# Side-chain replacements in an antibody Fv against an MmcQ-like protein

Our target is a bacterial MmcQ-like protein: MDFQQLRRYCLAKPGAIEDFPFGDDTHVIKVGGKMFALLTEKEQIPHISLKGEPEFSELLRAQYDAVKPGYHLNKRHWNTAEMDGSLPEEEVKGWIDLSYQLVVKGLKKAVRDELLM

We start from this Fv, numbered sequentially along each chain: VH: EVQLVESGGGLVQPGGSLRLSCAASGFTLSDYWMHWVRQAPGKGLEWVASIHSDADVTYYADSVKGRFTISADTSKNTAYLQMNSLRAEDTAVYYCARTSTPVGTPRVSGRLYWGQGTLVTVSS VL: DIQMTQSPSSLSASVGDRVTITCRASQSILTYPAWYQQKPGKAPKLLIYSATRLESGVPSRFSGSRSGTDFTLTISSLQPEDFATYYCQQTDLVTMWLTFGQGTKVEIK

A model of the two together, with the target as the first chain:
Amino acid sequence: MDFQQLRRYCLAKPGAIEDFPFGDDTHVIKVGGKMFALLTEKEQIPHISLKGEPEFSELLRAQYDAVKPGYHLNKRHWNTAEMDGSLPEEEVKGWIDLSYQLVVKGLKKAVRDELLM
Amino acid sequence: EVQLVESGGGLVQPGGSLRLSCAASGFTLSDYWMHWVRQAPGKGLEWVASIHSDADVTYYADSVKGRFTISADTSKNTAYLQMNSLRAEDTAVYYCARTSTPVGTPRVSGRLYWGQGTLVTVSS
Amino acid sequence: DIQMTQSPSSLSASVGDRVTITCRASQSILTYPAWYQQKPGKAPKLLIYSATRLESGVPSRFSGSRSGTDFTLTISSLQPEDFATYYCQQTDLVTMWLTFGQGTKVEIK
Repeated sequence: MDFQQLRRYCLAKPGAIEDFPFGDDTHVIKVGGKMFALLTEKEQIPHISLKGEPEFSELLRAQYDAVKPGYHLNKRHWNTAEMDGSLPEEEVKGWIDLSYQLVVKGLKKAVRDELLM
Repeated sequence: EVQLVESGGGLVQPGGSLRLSCAASGFTLSDYWMHWVRQAPGKGLEWVASIHSDADVTYYADSVKGRFTISADTSKNTAYLQMNSLRAEDTAVYYCARTSTPVGTPRVSGRLYWGQGTLVTVSS
Repeated sequence: DIQMTQSPSSLSASVGDRVTITCRASQSILTYPAWYQQKPGKAPKLLIYSATRLESGVPSRFSGSRSGTDFTLTISSLQPEDFATYYCQQTDLVTMWLTFGQGTKVEIK
């Protein structure tokens, strides 16, 4: 997947919005005011940072060289995937889905109620 | 102003094919999740497929996976359901539906806007 | 997969009766259901969204409530035009899969 394909996949998640709190080159994708994906591109290689359960995040890092602990993020919950061609696209989409689900499940009730209005 | 108009239904023999169309007006189709939902005579509502054409994402119910294809032509603002290898149990009114909120807004209502449906009859 | 179980599957009632239809999710859900009314030969019509919110133009005798995984549609005083089939519907936020209850047919006694 190229950068725009990843970005559009993330933004297709219901209630997802894009923000640039760290400058124009860093795309933060939020739901209910909380980040579930962070996208950057370095030398035309996309990087996506996603939330996961700590044990699953460790499994992915052990399984794929292109998956590293999240840069500037809680390393127990966040991985960064380098889209260098080595990662299966359908698995990456699944990781985005899991990150989105975890963030929505963690929203405070008032925030989730506002999202669902 | 928002309208969804289904067409392409008719009588077809088992094993045959049909393509349904959902012509959208009053909104840009690629900004929304679009769905096909069917209802067999005297039965309840059954989800068939979903598409977000901008993200190139599709989902299918198990009962139609491999036989049906949902697609969109953004230049015509129209969604499609290509139905192949039709069976008698595919006989239903097919509704096109759109989510109430576009992608890129910070709200999700879960409600749908419906077309009026098109009848597909699969019979010898 | 989340299942939405409606009860009852049918009921008979008289004009003026209070009618209650329940929809139960098989597990905790991230969204709140919508409720639809459907008359023969017509597309479903939205009544309630986000479990409790009344759609514009829908009479105030319709209301929705929730308690845990139980969602309820109430018609406070049944009118002749309310004889129809009612469906609850939930949307999976991750996959956009739609799940419908099996329907509740409200018939005149």

Every structure and every change in binding here is a computed prediction, not a laboratory measurement.

## Heavy P106V and light R53Y

We begin with heavy P106V and light R53Y, and the modelled interface deteriorates sharply. In the starting design, our reference, the CDR-H3 proline rests on target I17 and the CDR-L2 arginine on target M117. The variant cannot be placed reliably, so we can't tell which replacement matters. We keep neither.

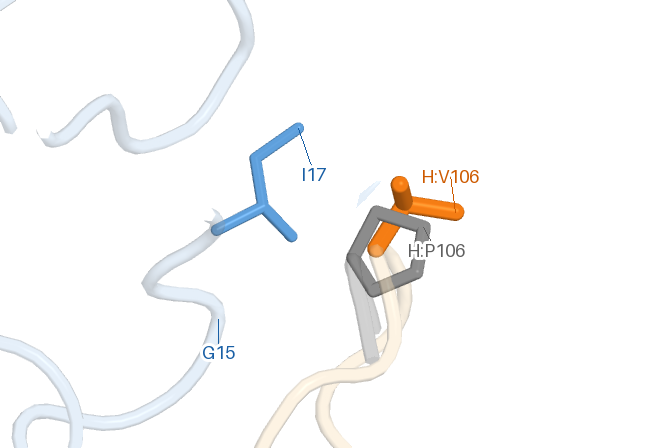
Heavy P106V is shown with target G15 and I17, the old side chain in gray, the new in orange and the target residues in blue. These views use one predicted model apiece and draw its polar contacts as dashes; the text goes by what most predictions agree on, which may be fewer bonds.

## Heavy T58A and T99M

Together, heavy T58A and T99M are expected to help. Neither threonine has a lasting target contact, nor does the new alanine, but the methionine in CDR-H3 reaches target P14. A longer, nonpolar side chain plausibly suits that proline ring, though the two replacements aren't tested apart. This variant becomes the reference.

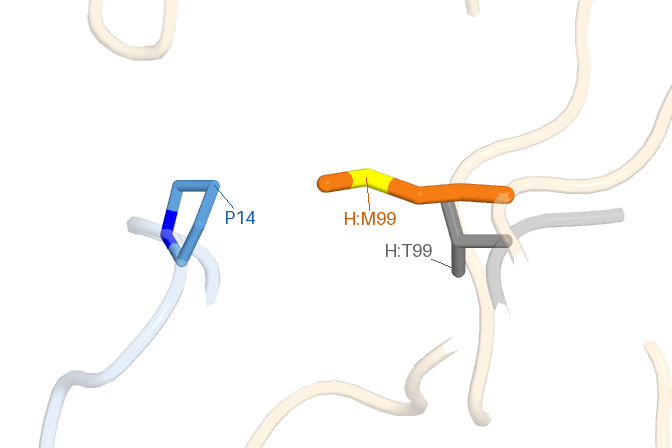
Heavy T99M is shown with target P14.

## Heavy W33M and light V94R

Heavy W33M with light V94R is predicted to be very harmful. In the reference, the tryptophan hydrogen-bonds to the backbone of target A12. The valine makes a backbone hydrogen bond to target K13 and nestles against D97, Y100 and Q101 on a target helix. Methionine lacks the tryptophan's ring NH, and arginine may be too long for the valine's niche, but with no dependable model of this complex, those are guesses. The reference stands.

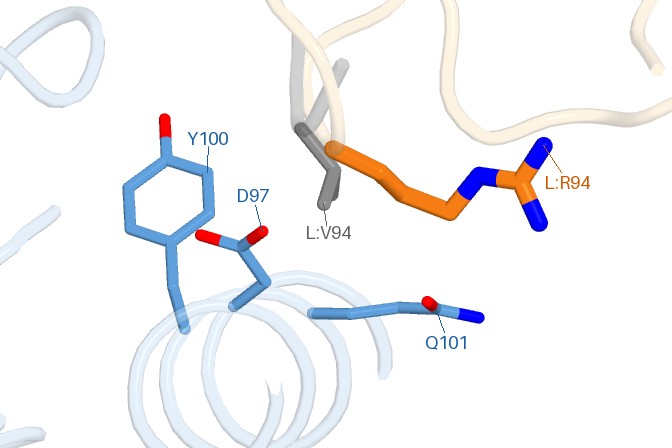
Light V94R is shown with target D97, Y100 and Q101.

## Heavy G110L

With heavy G110L, the modelled interface improves. This CDR-H3 glycine has no stable contact, and leucine only grazes target L116, so look around it. Heavy V108 gains a backbone hydrogen bond with target M117 and light L93 meets target L116, while light Y32 loses its hydrogen bond to target D113. Leucine may be settling the loop against the target's C-terminal tail. We carry it forward.

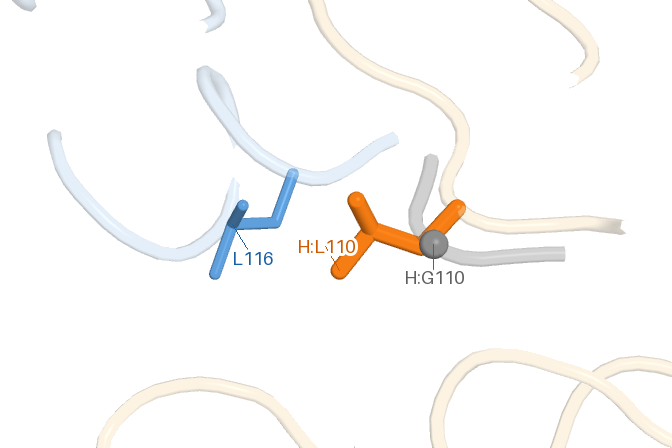
Heavy G110L is shown with target L116.

## Light W97I

Light W97I, in CDR-L3, is predicted to be helpful, and it joins the reference. Neither side chain holds a contact with the target. The gains appear in CDR-H2: heavy D54 forms a salt bridge with target R8, heavy A55 meets target Y9, and heavy D56 makes a backbone hydrogen bond to target K93. Heavy Y59 and V103 lose contacts. Perhaps removing the bulky ring lets the Fv sit differently.

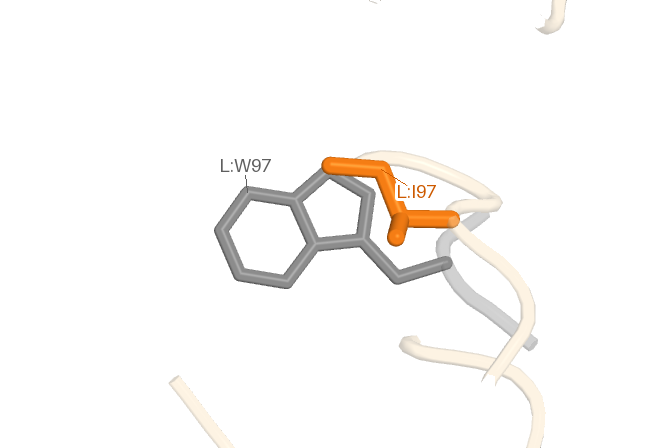
Light W97I is shown, with no target residue near enough to draw.

## Heavy P102A and light T31S

Next come heavy P102A and light T31S, which are expected to help. Heavy position 102 has no steady partner either way, and serine touches target L116 less than threonine does. Elsewhere, heavy T101 reaches target P14, light S50 shifts its hydrogen bond from the backbone of target M117 to that of L116, and heavy W33 loses its bond to target A12. That suggests a loop adjustment, which we can't credit to either replacement alone. We keep both.

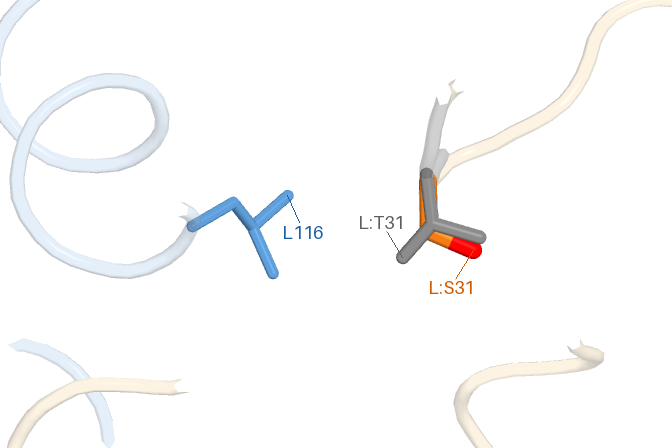
Light T31S is shown with target L116.

## Light Y49L and L93T

The modelled interface deteriorates with light Y49L and L93T. The framework tyrosine lies against target M117, and the CDR-L3 leucine against target P14, Y100 and L116. Their smaller successors only brush those partners, probably leaving a nonpolar surface less well covered. We drop the pair.

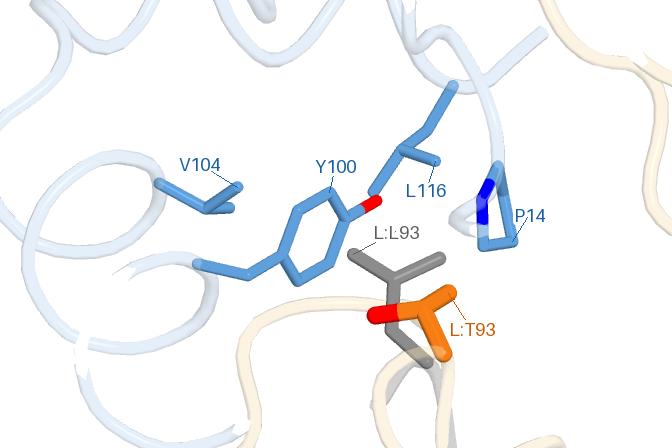
Light L93T is shown with target P14, Y100, V104 and L116.

## Heavy H52Y and P106L

Heavy H52Y plus P106L is expected to hurt. The two positions keep their respective partners, target A12 and I17. But heavy D54 lets go of target R8, and heavy A55 moves from target Y9 to R8. Added bulk may be displacing CDR-H2, and we stay with the reference.

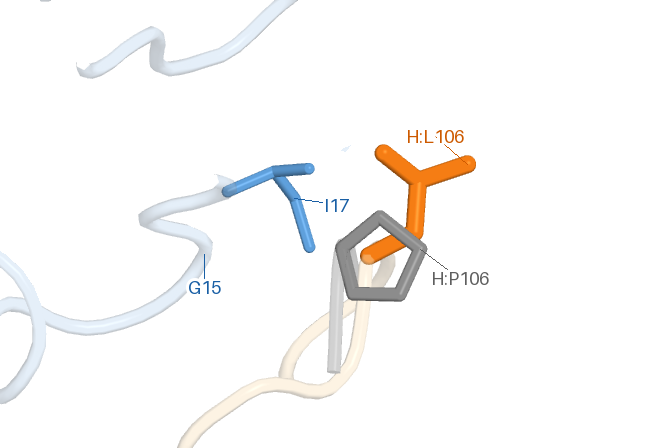
Heavy P106L is shown with target G15 and I17.

## Heavy L29I

Heavy L29I is predicted to be harmless, with no benefit either. That fits a swap between similar side chains at a CDR-H1 position where neither engages the target. The leucine stays.

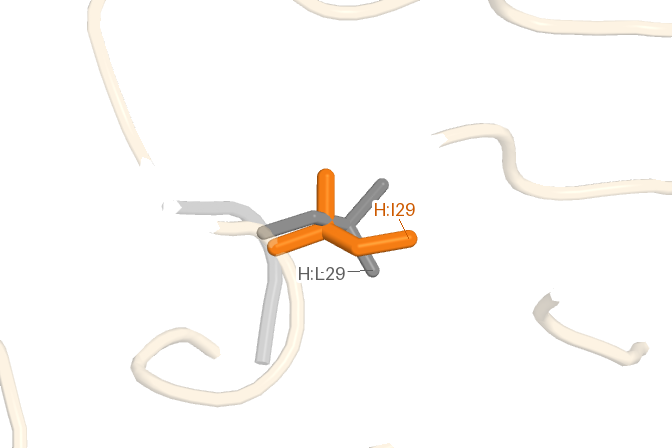
Heavy L29I is shown, with no target residue near enough to draw.

## Heavy W33L

Now take heavy W33L: the modelled interface deteriorates badly. In the current reference, the tryptophan only skims target A12, and leucine loses even that. Notice, though, that heavy D54, A55 and D56 also lose contacts with target R8, Y9 and K93. The large ring probably supports neighbouring CDR-H2, and we retain it.

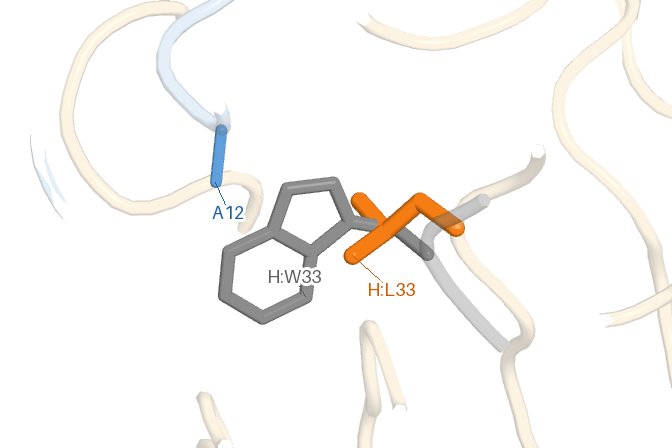
Heavy W33L is shown with target A12.

## Light Y49F

Light Y49F leaves the modelled interface about as good as before. Contact with target M117 thins, while heavy R107 picks up target E114. The tyrosine's hydroxyl seems dispensable, but the reference is unchanged.

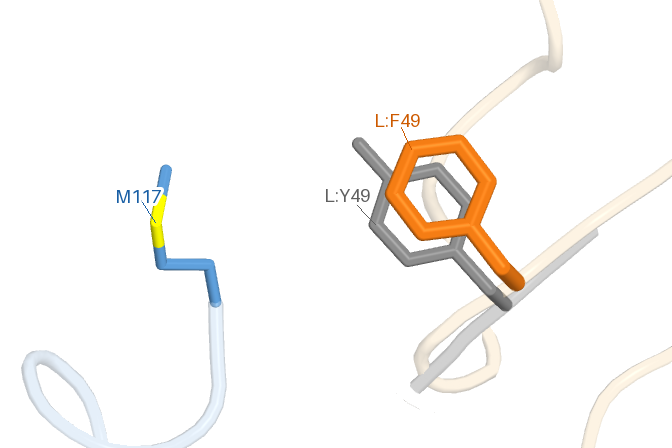
Light Y49F is shown with target M117.

## Heavy D54G and P106T

Heavy D54G with P106T is predicted to be harmless. Glycine gives up the aspartate's packing against target R8 but preserves the backbone hydrogen bond, and threonine takes the proline's place against target I17. Those surviving contacts apparently suffice. With nothing gained, neither replacement is adopted.

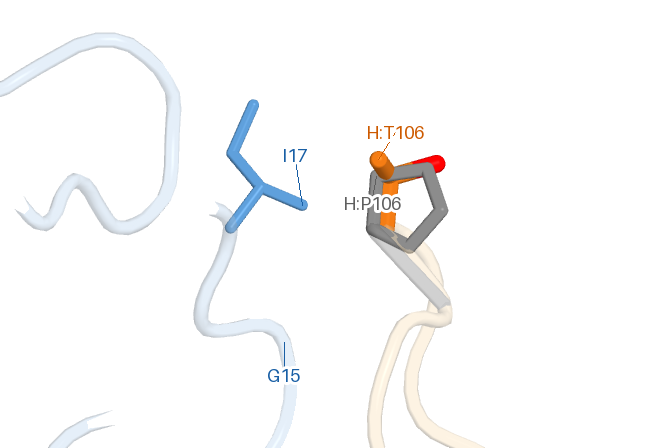
Heavy P106T is shown with target G15 and I17.

## Heavy Y59L and light L93D

Combining heavy Y59L and light L93D is expected to hurt greatly. In the reference, the tyrosine lightly touches target Y9 and D97, while light L93 sits among target P14, Y100 and L116. Burying a charge there would likely be costly, but the variant yields no trustworthy arrangement, and either replacement could contribute. Both are discarded.

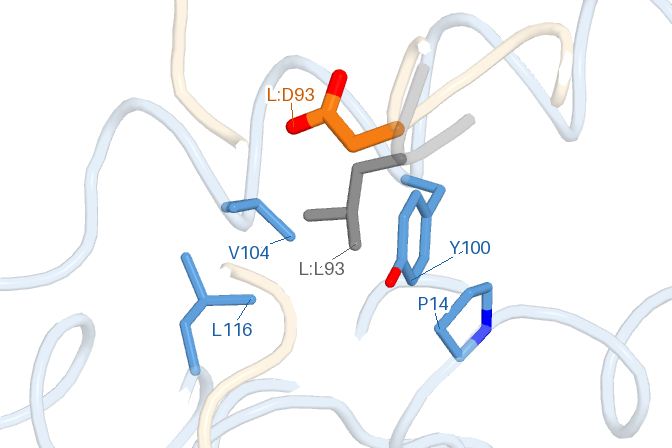
Light L93D, laid onto the earlier design's pose, is shown with target P14, Y100, V104 and L116.

## Heavy A55L

Heavy A55L is predicted to be very harmful. Alanine fits against target Y9, whereas leucine lies against target R8 and A12, which heavy D54 and H52 then lose as partners. New hydrogen bonds from heavy W33 and Y59 apparently don't compensate. The larger side chain seems to crowd out its neighbours, so alanine stays.

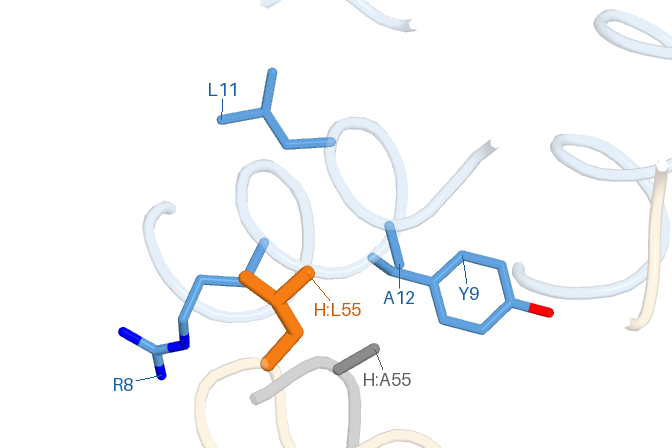
Heavy A55L is shown with target R8, Y9, L11 and A12.

## Heavy R107A

Heavy R107A is expected to make little difference. Arginine leans on target M117, while alanine has only glancing contact with target E114, L115 and M117. Neither length nor charge appears essential here. The reference remains as it is.

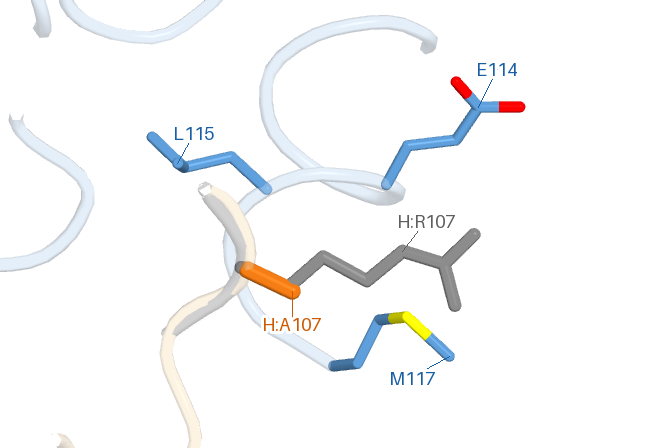
Heavy R107A is shown with target E114, L115 and M117.

## Heavy A55L and R107K

When heavy A55L comes with R107K, the modelled interface deteriorates severely. Lysine keeps the contact with target M117 and adds a salt bridge to target E114. Yet leucine again trades target Y9 for R8 and A12, and heavy H52 and D54 again lose their hold. Since A55L alone does similar damage, it is the likely cause. We take neither.

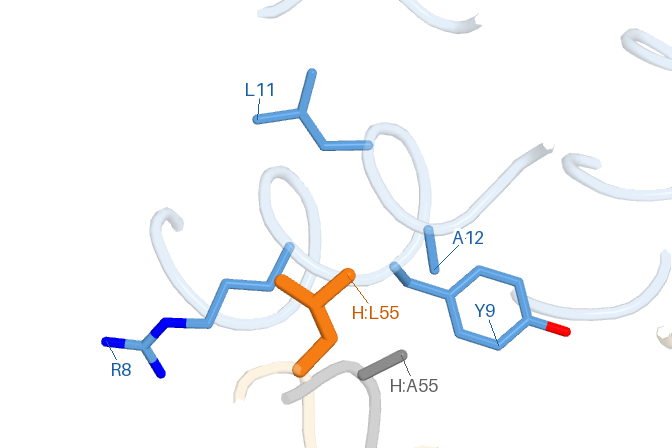
Heavy A55L is shown with target R8, Y9, L11 and A12.

## Heavy A55K

Heavy A55K is expected to hurt, though less than leucine does. Lysine leaves target Y9 for R8, L11 and A12, with the same losses at heavy H52 and D54. Its flexibility may ease the crowding, but size still looks like the problem. We keep alanine.

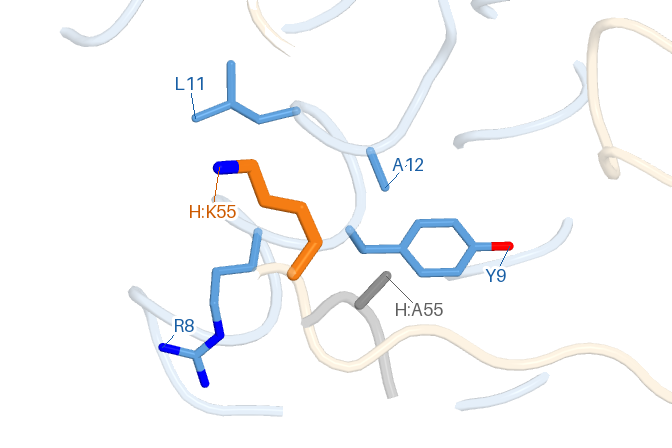
Heavy A55K is shown with target R8, Y9, L11 and A12.

## What this target wants from a binder

The best design carries heavy T58A, T99M, P102A and G110L with light T31S and W97I. Its interface is confidently modelled and predicted to be far better than the starting one.

Here is its sequence: VH: EVQLVESGGGLVQPGGSLRLSCAASGFTLSDYWMHWVRQAPGKGLEWVASIHSDADVAYYADSVKGRFTISADTSKNTAYLQMNSLRAEDTAVYYCARMSTAVGTPRVSLRLYWGQGTLVTVSS VL: DIQMTQSPSSLSASVGDRVTITCRASQSILSYPAWYQQKPGKAPKLLIYSATRLESGVPSRFSGSRSGTDFTLTISSLQPEDFATYYCQQTDLVTMILTFGQGTKVEIK

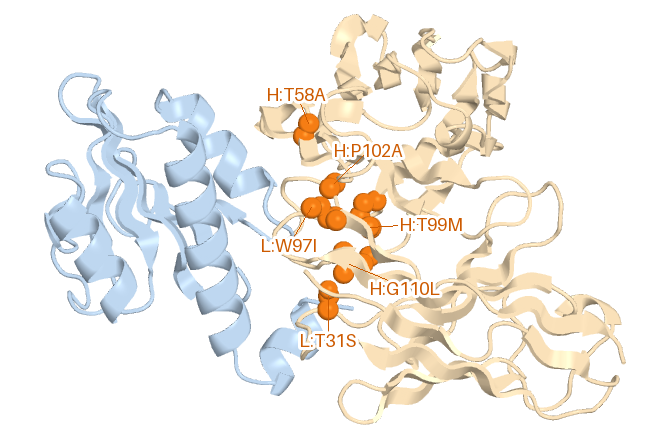
The whole final complex is shown with the target in pale blue, the binder in pale orange and the side chains that differ from the start as orange spheres.

The predictions favor nonpolar cover for target P14 and the tail from L115 to M117. Heavy V108 and light L93 bridge those sites, with heavy T101 and light M96 also against the proline. Heavy V108 and light S50 hydrogen-bond to the tail's backbone, while compact light V94 fits against the target helix around Y100.

Against target R8, Y9 and A12, they favor a closely seated CDR-H2, with a small residue at heavy 55 and tryptophan nearby at heavy 33. There is more freedom at heavy 54, 106 and 107, and light 49 accepts either tyrosine or phenylalanine.

They argue against bulk at heavy 55 and against shrinking heavy W33. Less certainly, because the evidence comes from paired replacements, they also disfavor polar residues at light 93 and arginine at light 94. And they reward attention to positions with little or no direct contact, where leucine at heavy 110 and isoleucine at light 97 seem to help other residues meet the target.